# Reading a nanobody interface on a DUF4440 domain, one substitution at a time

## The surface the binder covers

The target is a DUF4440 domain-containing protein from Aspergillaceae, and the binder is a nanobody. The covered patch combines a greasy loop region, the face of a helix and the edge of some strands, so it offers both oily pockets and polar partners. Every structure and every verdict on binding here is the output of a structure prediction model; nothing has been measured in an assay.

Target sequence: MEITEIRTCETKAWNALTQSGEALIPLLAKDCVMVFQGGMMLANESLLQVLSSDAFQPWSKYTITNDQVLPIDSNGSCALIVYKVSAERGKGDGEENVVFTALCSSIWRSYESNMGLKNWEMVSHQQTPV

Starting binder sequence: QVQLVESGGGLVQPGGSLRLSCAASGIGSYIIGYGWYRQAPGKQRELVARSASDGSTEYADSVKGRFTISRDNDKSTVYLQMNSLKPEDTAVYYCNINAFDFQEQGFEESWGQGTQVTVSS

Structure prediction before any mutation:
Amino acid sequence: MEITEIRTCETKAWNALTQSGEALIPLLAKDCVMVFQGGMMLANESLLQVLSSDAFQPWSKYTITNDQVLPIDSNGSCALIVYKVSAERGKGDGEENVVFTALCSSIWRSYESNMGLKNWEMVSHQQTPV
Amino acid sequence: QVQLVESGGGLVQPGGSLRLSCAASGIGSYIIGYGWYRQAPGKQRELVARSASDGSTEYADSVKGRFTISRDNDKSTVYLQMNSLKPEDTAVYYCNINAFDFQEQGFEESWGQGTQVTVSS
Repeated sequence: MEITEIRTCETKAWNALTQSGEALIPLLAKDCVMVFQGGMMLANESLLQVLSSDAFQPWSKYTITNDQVLPIDSNGSCALIVYKVSAERGKGDGEENVVFTALCSSIWRSYESNMGLKNWEMVSHQQTPV
Repeated sequence: QVQLVESGGGLVQPGGSLRLSCAASGIGSYIIGYGWYRQAPGKQRELVARSASDGSTEYADSVKGRFTISRDNDKSTVYLQMNSLKPEDTAVYYCNINAFDFQEQGFEESWGQGTQVTVSS
């Protein structure tokens, strides 16, 4: 497992969120759990329903800084990434973009596809707004 | 912004049943957790029953086996079925909803105005 592989995975996830919530779903493990400030959790049906909704508003742009990648297992099949994100989106009727800044973590796990290729799936994500 | 409308309260004799409803209205939201709380005069608000966003369900010991929470996602409504009511269940009942708000793309906690339940002989 290379550190740049995990950075690429996280970038793919944020790039997906600039397209739609639905674009993120293929990157997620079936049992992916997302945890947010205020004791809020998205998992299973709630995660899929929120992400697949036509009402989901994609980000216009984002910046990831101060990333650190930590291997979790000795085989290099699971890793933690911790970073800071700054993201913006328009509200559709207005002047000011919404700005969102958070400290984040994600856990990525490798798996083999039916074709025997190594892929990565996100198994957890956490955001703490700053 | 989510608006909550509670209904189903009223006066009932001991041993009776009531079903409280809490309908969420407003723009683009998805309920991820909900609960019912109650407050009797001179007492602190207490949890009655909760379905948290982590999937856990919790009932106060005083209501286990008598009360049941449920939701109807199609109607954006949550319920508290109260059976075998006792005078000690007399209180104002409040619904609490945690939702993902698509307009703000964030989480919101909302409280109902409260509905009175009175259990008296």

Residues are numbered sequentially along each chain, not by an antibody scheme. On the target, the helix presents Glu45, Ser46, Gln49 and Val50. The loops bring Phe36 to Met40, Leu42, Ser53, Ala55, Phe56 and Trp59, and the strands add Arg89, Val98, Phe100 and Gln127.

The starting nanobody meets this patch with all three of its variable loops. In CDR1, Tyr30 lies on the helix and Ile32 on Met40. In CDR2, the Ser53 side chain hydrogen-bonds to the backbone of the target's Gly39 and Met41. CDR3 supplies the most contacts, with Phe100, Phe102 and Phe107 set among the target's greasy residues. This design is the first current lead, and each step below changes whichever lead then stands.

## CDR3, from the methionine to the charged strand

Step 1 is the substitution Asn98Trp. Asn98 sits early in CDR3, where it rests against the target's Met40. Briefly: Asn98Trp and predicted binding?

Result: Impairs it, by a plain margin. Trp98 still rests on Met40 and reaches no new target residue. The likely reason is size: a much bulkier side chain must be housed, with no added contact to pay for it. The starting design remains the current lead.

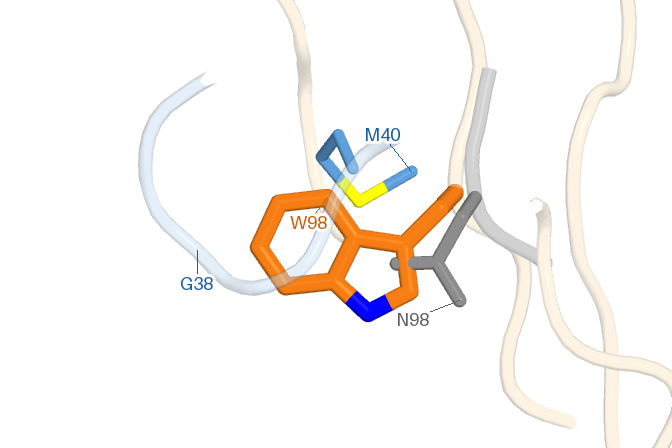
The substitution Asn98Trp at the target's Gly38 and Met40, with the old side chain in gray, the new one in orange and the target's residues in blue. Dashes in these pictures mark polar contacts in a single prediction; some don't hold up in repeat predictions, and the text doesn't count them.

Step 2 is Glu104Gly, further along CDR3. The Glu104 side chain forms a salt bridge with the target's Lys91, and its backbone hydrogen-bonds to Arg89. Tell me what Glu104Gly does to the predicted affinity for the target.

Result: Leaves it about unchanged. The modelled pose shifts, and the backbone of Gly104 now hydrogen-bonds to the target's Gln37. Tyr30 gains a hydrogen bond to Gln49, while Ser53 loses its contacts with Met41. An exposed salt bridge often adds little net stability, which may be why its loss is absorbed here. The lead does not change.

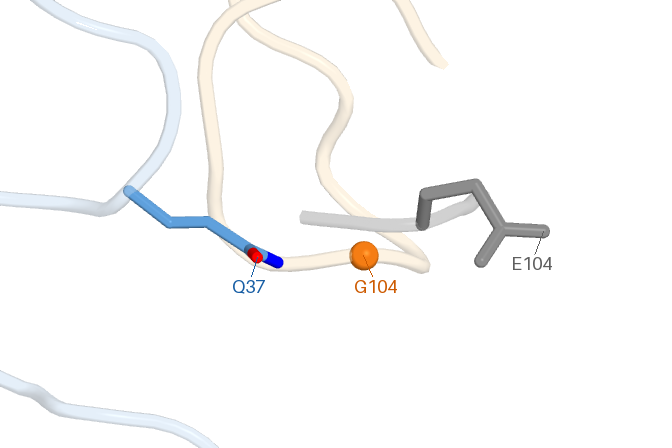
The substitution Glu104Gly beside the target's Gln37, with the old binder laid onto the new pose.

## CDR1 and CDR3 together, then CDR2

Step 3 makes three substitutions at once: Ile32His in CDR1, and Phe102Thr and Phe107Leu in CDR3. Ile32 lies on the target's Met40. Phe102 is buried among Val50, Ser53, Ala55 and Phe56, and its backbone hydrogen-bonds to Gln57. Phe107 is held by Phe36, Met40 and Leu42. Explain how the trio changes predicted binding to the target.

Result: It erodes predicted binding, and severely. The model no longer places the binder with any confidence, so there are no new contacts to read. Two of the changes put more polar side chains where greasy ones were buried, a plausible cause, but the three arrive together and the blame cannot be divided. The lead stands.

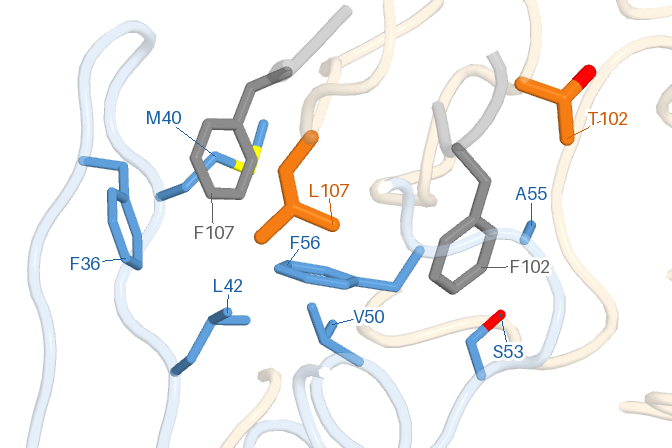
The substitutions Phe102Thr and Phe107Leu, drawn with the target's Phe36, Met40, Leu42, Val50, Ser53, Ala55 and Phe56.

Step 4 is Ser53Arg, in CDR2. Ser53 hydrogen-bonds through its side chain to the backbone of the target's Gly39 and Met41, and also touches Met41. Is the interaction with the target likely to be reinforced by Ser53Arg?

Result: No, it is likely left about as it is. Arg53 keeps only a glancing contact with Met41, and the pose shifts. Phe100 picks up the target's Phe36 and Tyr30 gains a hydrogen bond to Gln49, while Phe102 and Glu104 lose backbone hydrogen bonds to Gln57 and Arg89. These gains and losses may roughly cancel. The starting design is still the current lead.

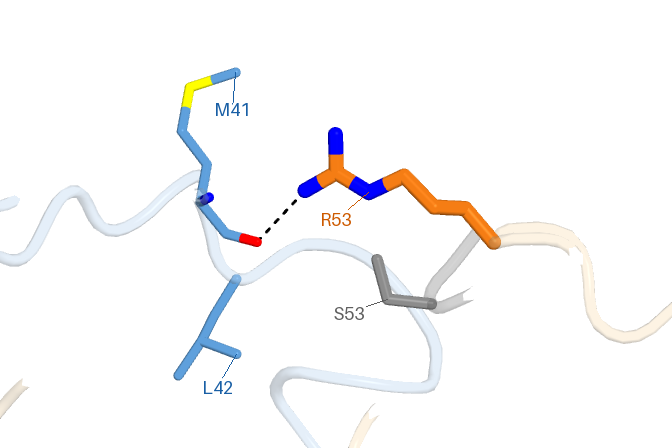
The substitution Ser53Arg near the target's Met41 and Leu42, with the old binder laid onto the new pose.

## CDR1 on the helix, with CDR3 alongside

Step 5 is Tyr30Thr. Tyr30 is in CDR1, lying across the target's Ser46, Gln49 and Val50. Give a verdict on Tyr30Thr: tighter, looser, or the same predicted binding?

Result: Tighter, by a plain margin. Thr30 rests on the target's Gln49 and Ser53 and hydrogen-bonds to Ser53. The pose shifts: the backbone of Ile31 now bonds to Gln49, and Ile32 moves from Met40 to Ser46 and Val50. A small side chain with a hydroxyl suits a polar neighbor such as Ser53, though the shift of the whole loop may matter as much. The design with Thr30 becomes the current lead.

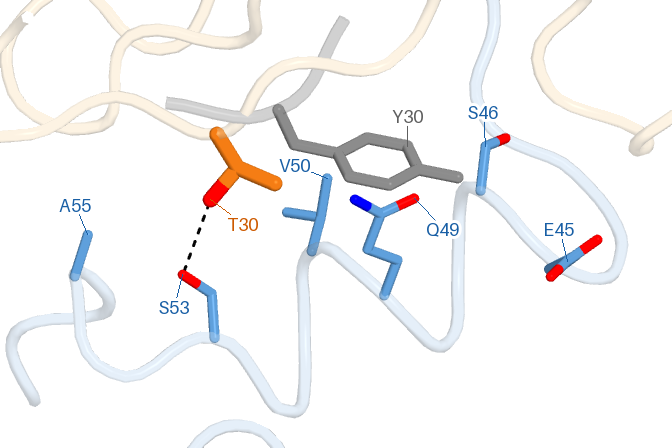
The substitution Tyr30Thr on the target's helix and nearby loop, with Glu45, Ser46, Gln49, Val50, Ser53 and Ala55.

Step 6 combines Ile32Leu in CDR1 with Phe102Tyr and Gln103Asp in CDR3. In the lead, Ile32 lies on the target's Ser46 and Val50. Phe102 fills the space between Val50, Ser53, Ala55 and Phe56, with a backbone hydrogen bond to Arg89, and Gln103 hydrogen-bonds to Gln57. Briefly: this trio and predicted binding?

Result: Impairs it, by a large margin. Confidence in the pose is lost, so the contacts cannot say which change is at fault. Gln103Asp does bring in a negative charge and a shorter side chain where a hydrogen bond had been, but that is only a suspicion. The Thr30 design stays the lead.

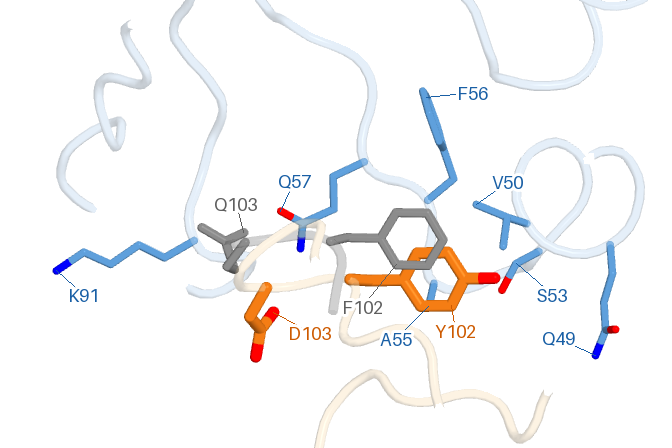
The substitutions Phe102Tyr and Gln103Asp laid onto the earlier design's pose, with the target's Gln49, Val50, Ser53, Ala55, Phe56, Gln57 and Lys91.

Step 7 is Ser29Gly, at the start of CDR1. Ser29 only grazes the target's Ala55. Tell me what Ser29Gly does to the predicted affinity for the target.

Result: Lowers it, plainly. Gly29 grazes Ala55 just as before, but the neighboring Ile31 loses its backbone hydrogen bond to the target's Gln49. Glycine has no side chain and leaves a loop more flexible, so CDR1 may be held less firmly; the contacts alone do not settle it. The lead is unchanged.

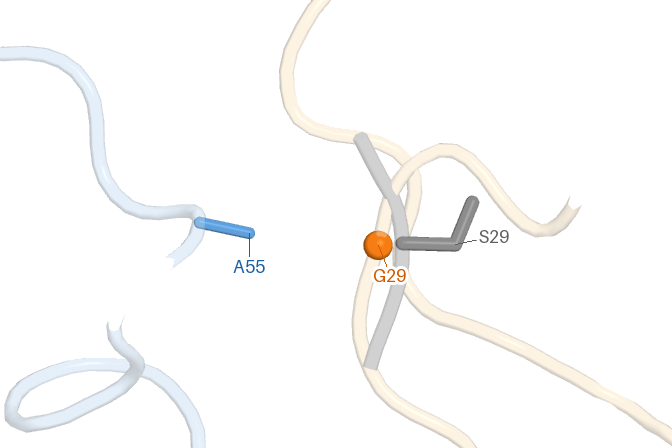
The substitution Ser29Gly beside the target's Ala55.

## The far end of CDR3

Step 8 makes three substitutions: Phe102Tyr, Gly106Arg and Phe107Ile. Phe102 sits in its pocket of Val50, Ser53, Ala55 and Phe56, as in step 6. Gly106 only brushes the target's Phe36 and Gln37. Phe107 pairs backbone to backbone with Gln37 and covers Gly38, Met40, Met41 and Leu42. Explain how the trio changes predicted binding to the target.

Result: It boosts predicted binding, plainly. The Tyr102 side chain hydrogen-bonds to the backbone of the target's Val50 while its ring stays on Val50, Ala55 and Phe56. Arg106 hydrogen-bonds to Gln37 and lies along it. Ile107 keeps the backbone pairing and still covers Met40 and Leu42. The added polar contacts are a likely reason, but the three changes share the credit. This design becomes the current lead.

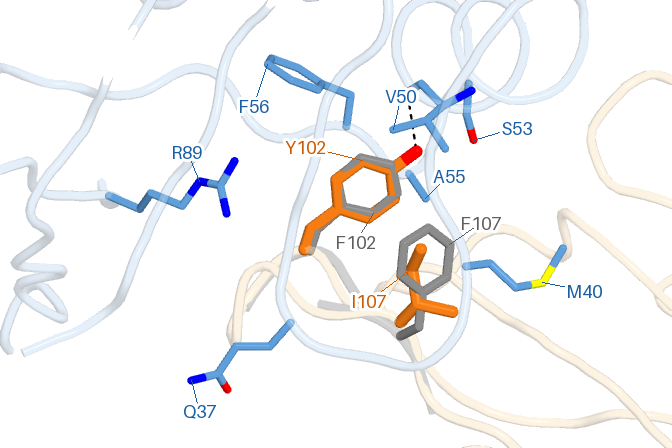
The substitutions Phe102Tyr and Phe107Ile, with the target's Gln37, Met40, Val50, Ser53, Ala55, Phe56 and Arg89.

Step 9 revisits the same three positions with Tyr102Phe, Arg106Glu and Ile107Phe. In the lead, Tyr102 bonds to the Val50 backbone, Arg106 to Gln37, and Ile107 covers Met40 and Leu42. Is the interaction with the target likely to be reinforced by this trio?

Result: No, it is likely undermined, and badly. The model finds no pose it can trust. One comparison helps: Phe102 and Phe107 simply restore what the Thr30 lead of step 5 carried, and that design had a well-defined pose. The only difference from it is Glu106 in place of glycine, so the negative charge there is the likely culprit. The lead from step 8 stands.

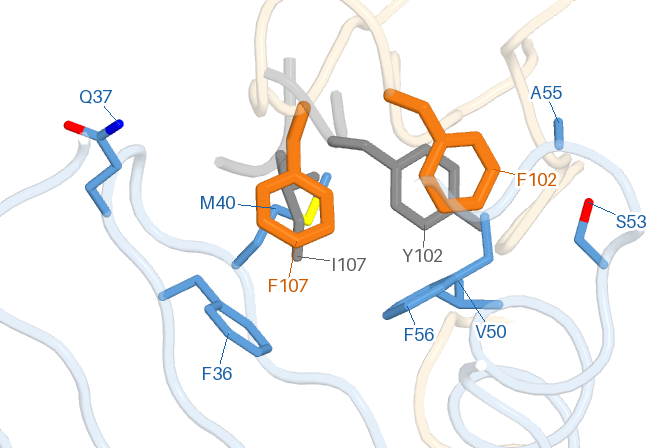
The substitutions Tyr102Phe and Ile107Phe, with the target's Phe36, Gln37, Met40, Val50, Ser53, Ala55 and Phe56.

Step 10 joins Ile32Leu in CDR1 to Tyr102Phe and Arg106Leu in CDR3. Ile32 now lies on the target's Met40, Leu42 and Ser46, while Tyr102 and Arg106 hold their hydrogen bonds to the Val50 backbone and to Gln37. Give a verdict on the trio: tighter, looser, or the same predicted binding?

Result: Looser, by a large margin. This time the pose survives. Leu32 keeps Met40 and Ser46, Phe102 still fills its pocket, and Leu106 still touches Gln37, but the side-chain hydrogen bonds from positions 102 and 106 are gone. Losing that polarity is a reasonable explanation for the pair, though neither change is tested alone. The lead holds.

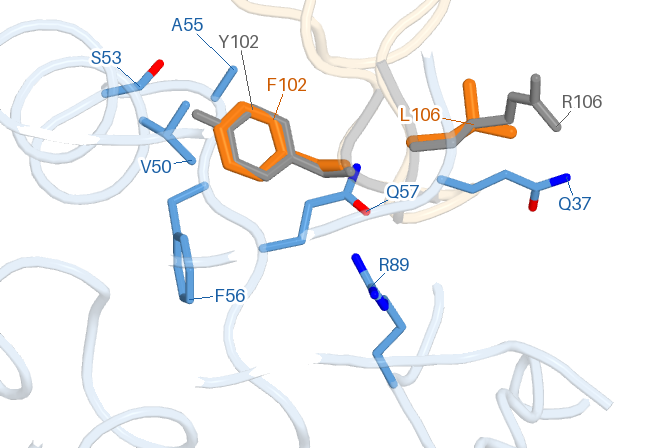
The substitutions Tyr102Phe and Arg106Leu, with the target's Gln37, Val50, Ser53, Ala55, Phe56, Gln57 and Arg89.

## The middle of CDR1 over the methionine

Step 11 is Gly33Leu. Gly33 lies next to Ile32 in CDR1 and makes no steady contact with the target. Briefly: Gly33Leu and predicted binding?

Result: Improves it, plainly. Leu33 now rests on the target's Met40, a greasy side chain against a greasy partner, which is the likely benefit. Nearby, Ser53 gains a hydrogen bond to Gln49 and a contact with Glu45, and the backbone of Ile31 bonds to Gln49 again. The design with Leu33 becomes the current lead.

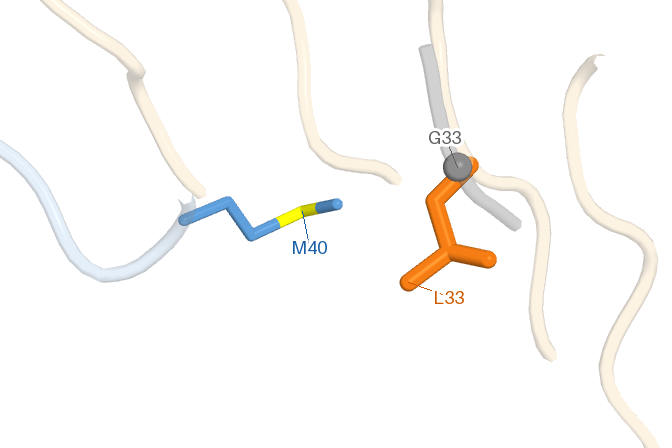
The substitution Gly33Leu at the target's Met40.

Step 12 is Ile32Leu on its own. Ile32 lies on the target's Met40 and Ser46. Tell me what Ile32Leu does to the predicted affinity for the target.

Result: Leaves it about unchanged. Leu32 keeps both contacts and adds Val50, while Leu33 and Asn98 lose their hold on Met40. Leucine and isoleucine are equally greasy and the same size, which fits an even outcome. The lead remains as it was.

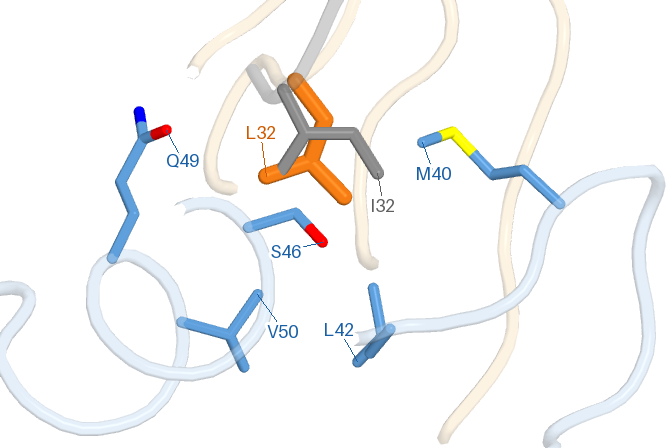
The substitution Ile32Leu among the target's Met40, Leu42, Ser46, Gln49 and Val50.

Step 13 is Ile32Gln, at the same place, with the same contacts at stake. Explain how Ile32Gln changes predicted binding to the target.

Result: It erodes predicted binding, by a large margin. Gln32 touches Met40, Leu42 and Ser46, so contact is not what is missing. The likely cost is polarity: an amide sits against greasy side chains and makes no hydrogen bond to the target. Leu33 also loses Met40. The lead is kept.

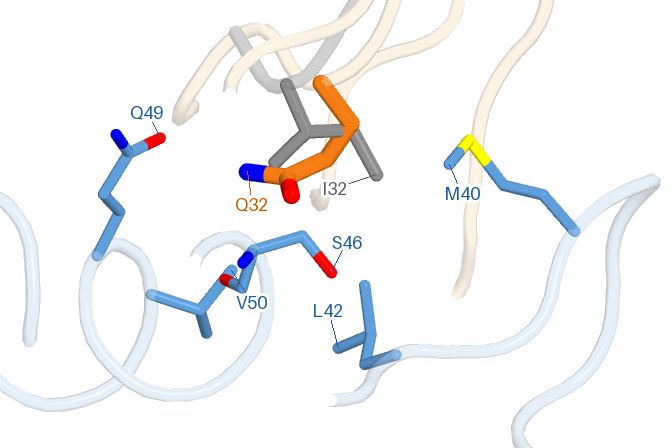
The substitution Ile32Gln among the target's Met40, Leu42, Ser46, Gln49 and Val50.

Step 14 is Ile32Ser, again replacing the side chain that lies on Met40 and Ser46. Is the interaction with the target likely to be reinforced by Ile32Ser?

Result: No, it is likely undermined, and heavily. No dependable pose emerges. Serine is both small and polar, so it probably cannot replace the greasy cover that isoleucine gives. The lead is still the Leu33 design.

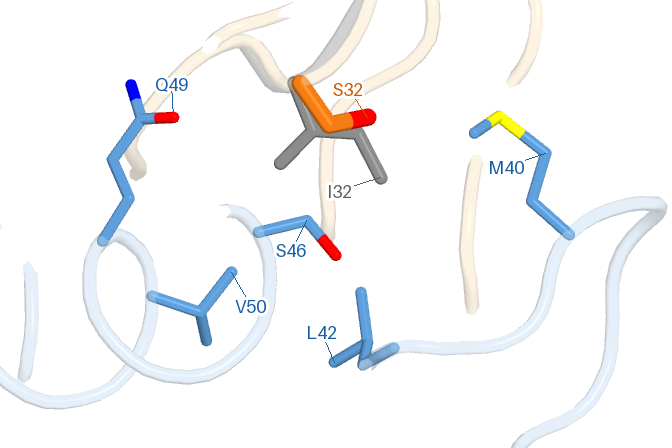
The substitution Ile32Ser laid onto the earlier design's pose, with the target's Met40, Leu42, Ser46, Gln49 and Val50.

Step 15 combines Thr30Phe and Ile32Leu in CDR1 with Ser56Thr in CDR2. Thr30 lies on the target's Gln49, Val50 and Ser53 and hydrogen-bonds to Ser53. Ile32 covers Met40 and Ser46, and Ser56 has no steady contact. Give a verdict on the trio: tighter, looser, or the same predicted binding?

Result: About the same. Phe30 covers the same three target residues without the hydrogen bond, Leu32 lies on Met40 and Leu42, and Thr56 still touches nothing steadily. Phe30's greasy surface may make up for the lost bond, but the changes are not separated. The lead does not change.

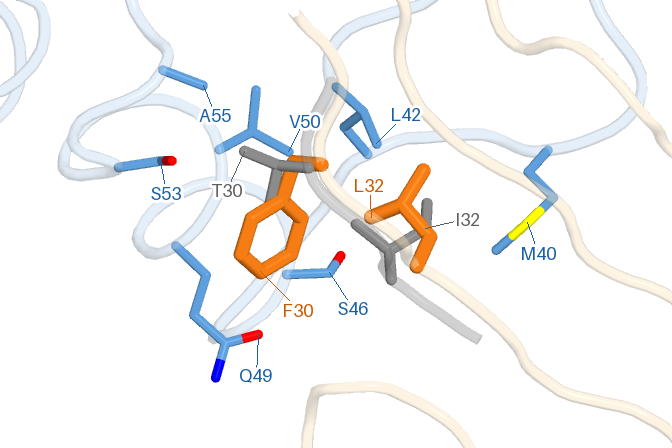
The substitutions Thr30Phe and Ile32Leu, with the target's Met40, Leu42, Ser46, Gln49, Val50, Ser53 and Ala55.

## The assembled interface

The best design overall is the one reached at step 11. It carries Tyr30Thr, Gly33Leu, Phe102Tyr, Gly106Arg and Phe107Ile, and it is predicted to bind far better than the starting design, in a pose the model holds with confidence.

Final binder sequence: QVQLVESGGGLVQPGGSLRLSCAASGIGSTIILYGWYRQAPGKQRELVARSASDGSTEYADSVKGRFTISRDNDKSTVYLQMNSLKPEDTAVYYCNINAFDYQEQRIEESWGQGTQVTVSS

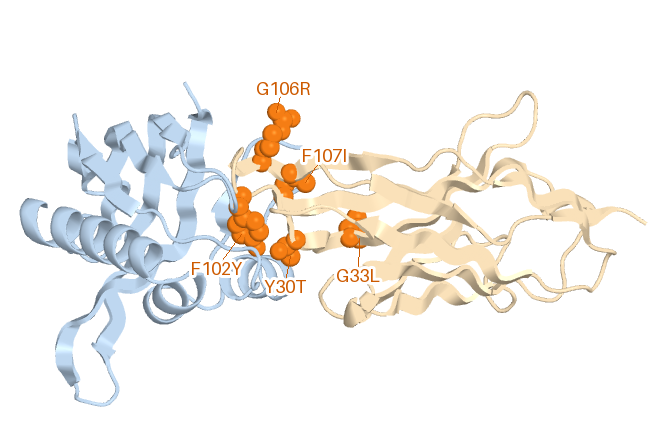
The whole final complex, with the target in pale blue, the binder in pale orange and the side chains that differ from the start shown as orange spheres.

## What this target wants from a binder

The predictions favor a greasy center with well-placed polar contacts around it. Over the target's Met40, position 32 needs an aliphatic side chain: isoleucine and leucine come out even, while glutamine and serine cost a great deal. Leucine at 33 adds to that cover. Asn98 touches Met40 too, and is better left alone than enlarged to tryptophan.

In CDR3, position 102 calls for an aromatic ring in the pocket of Val50, Ala55 and Phe56. Tyrosine, which can also bond to the Val50 backbone, appears in the best design, but its share of the gain is not isolated. The same caution applies to Arg106, which reaches Gln37, and to Ile107, which covers Met40 and Leu42. Glutamate at 106 is the change to avoid most clearly.

Along the helix, threonine at 30 improves on tyrosine, yet phenylalanine comes out even in company, so the need there is loose. Ser29 is worth keeping. Positions 53 and 104 tolerated large changes in the starting design, so the salt bridge to Lys91 does not look essential. Phe100, which rests on Phe36, Leu42 and Val50, and Gln105, which bonds to Arg89 and Gln127, are part of the final interface but were never varied, so their importance remains an open question.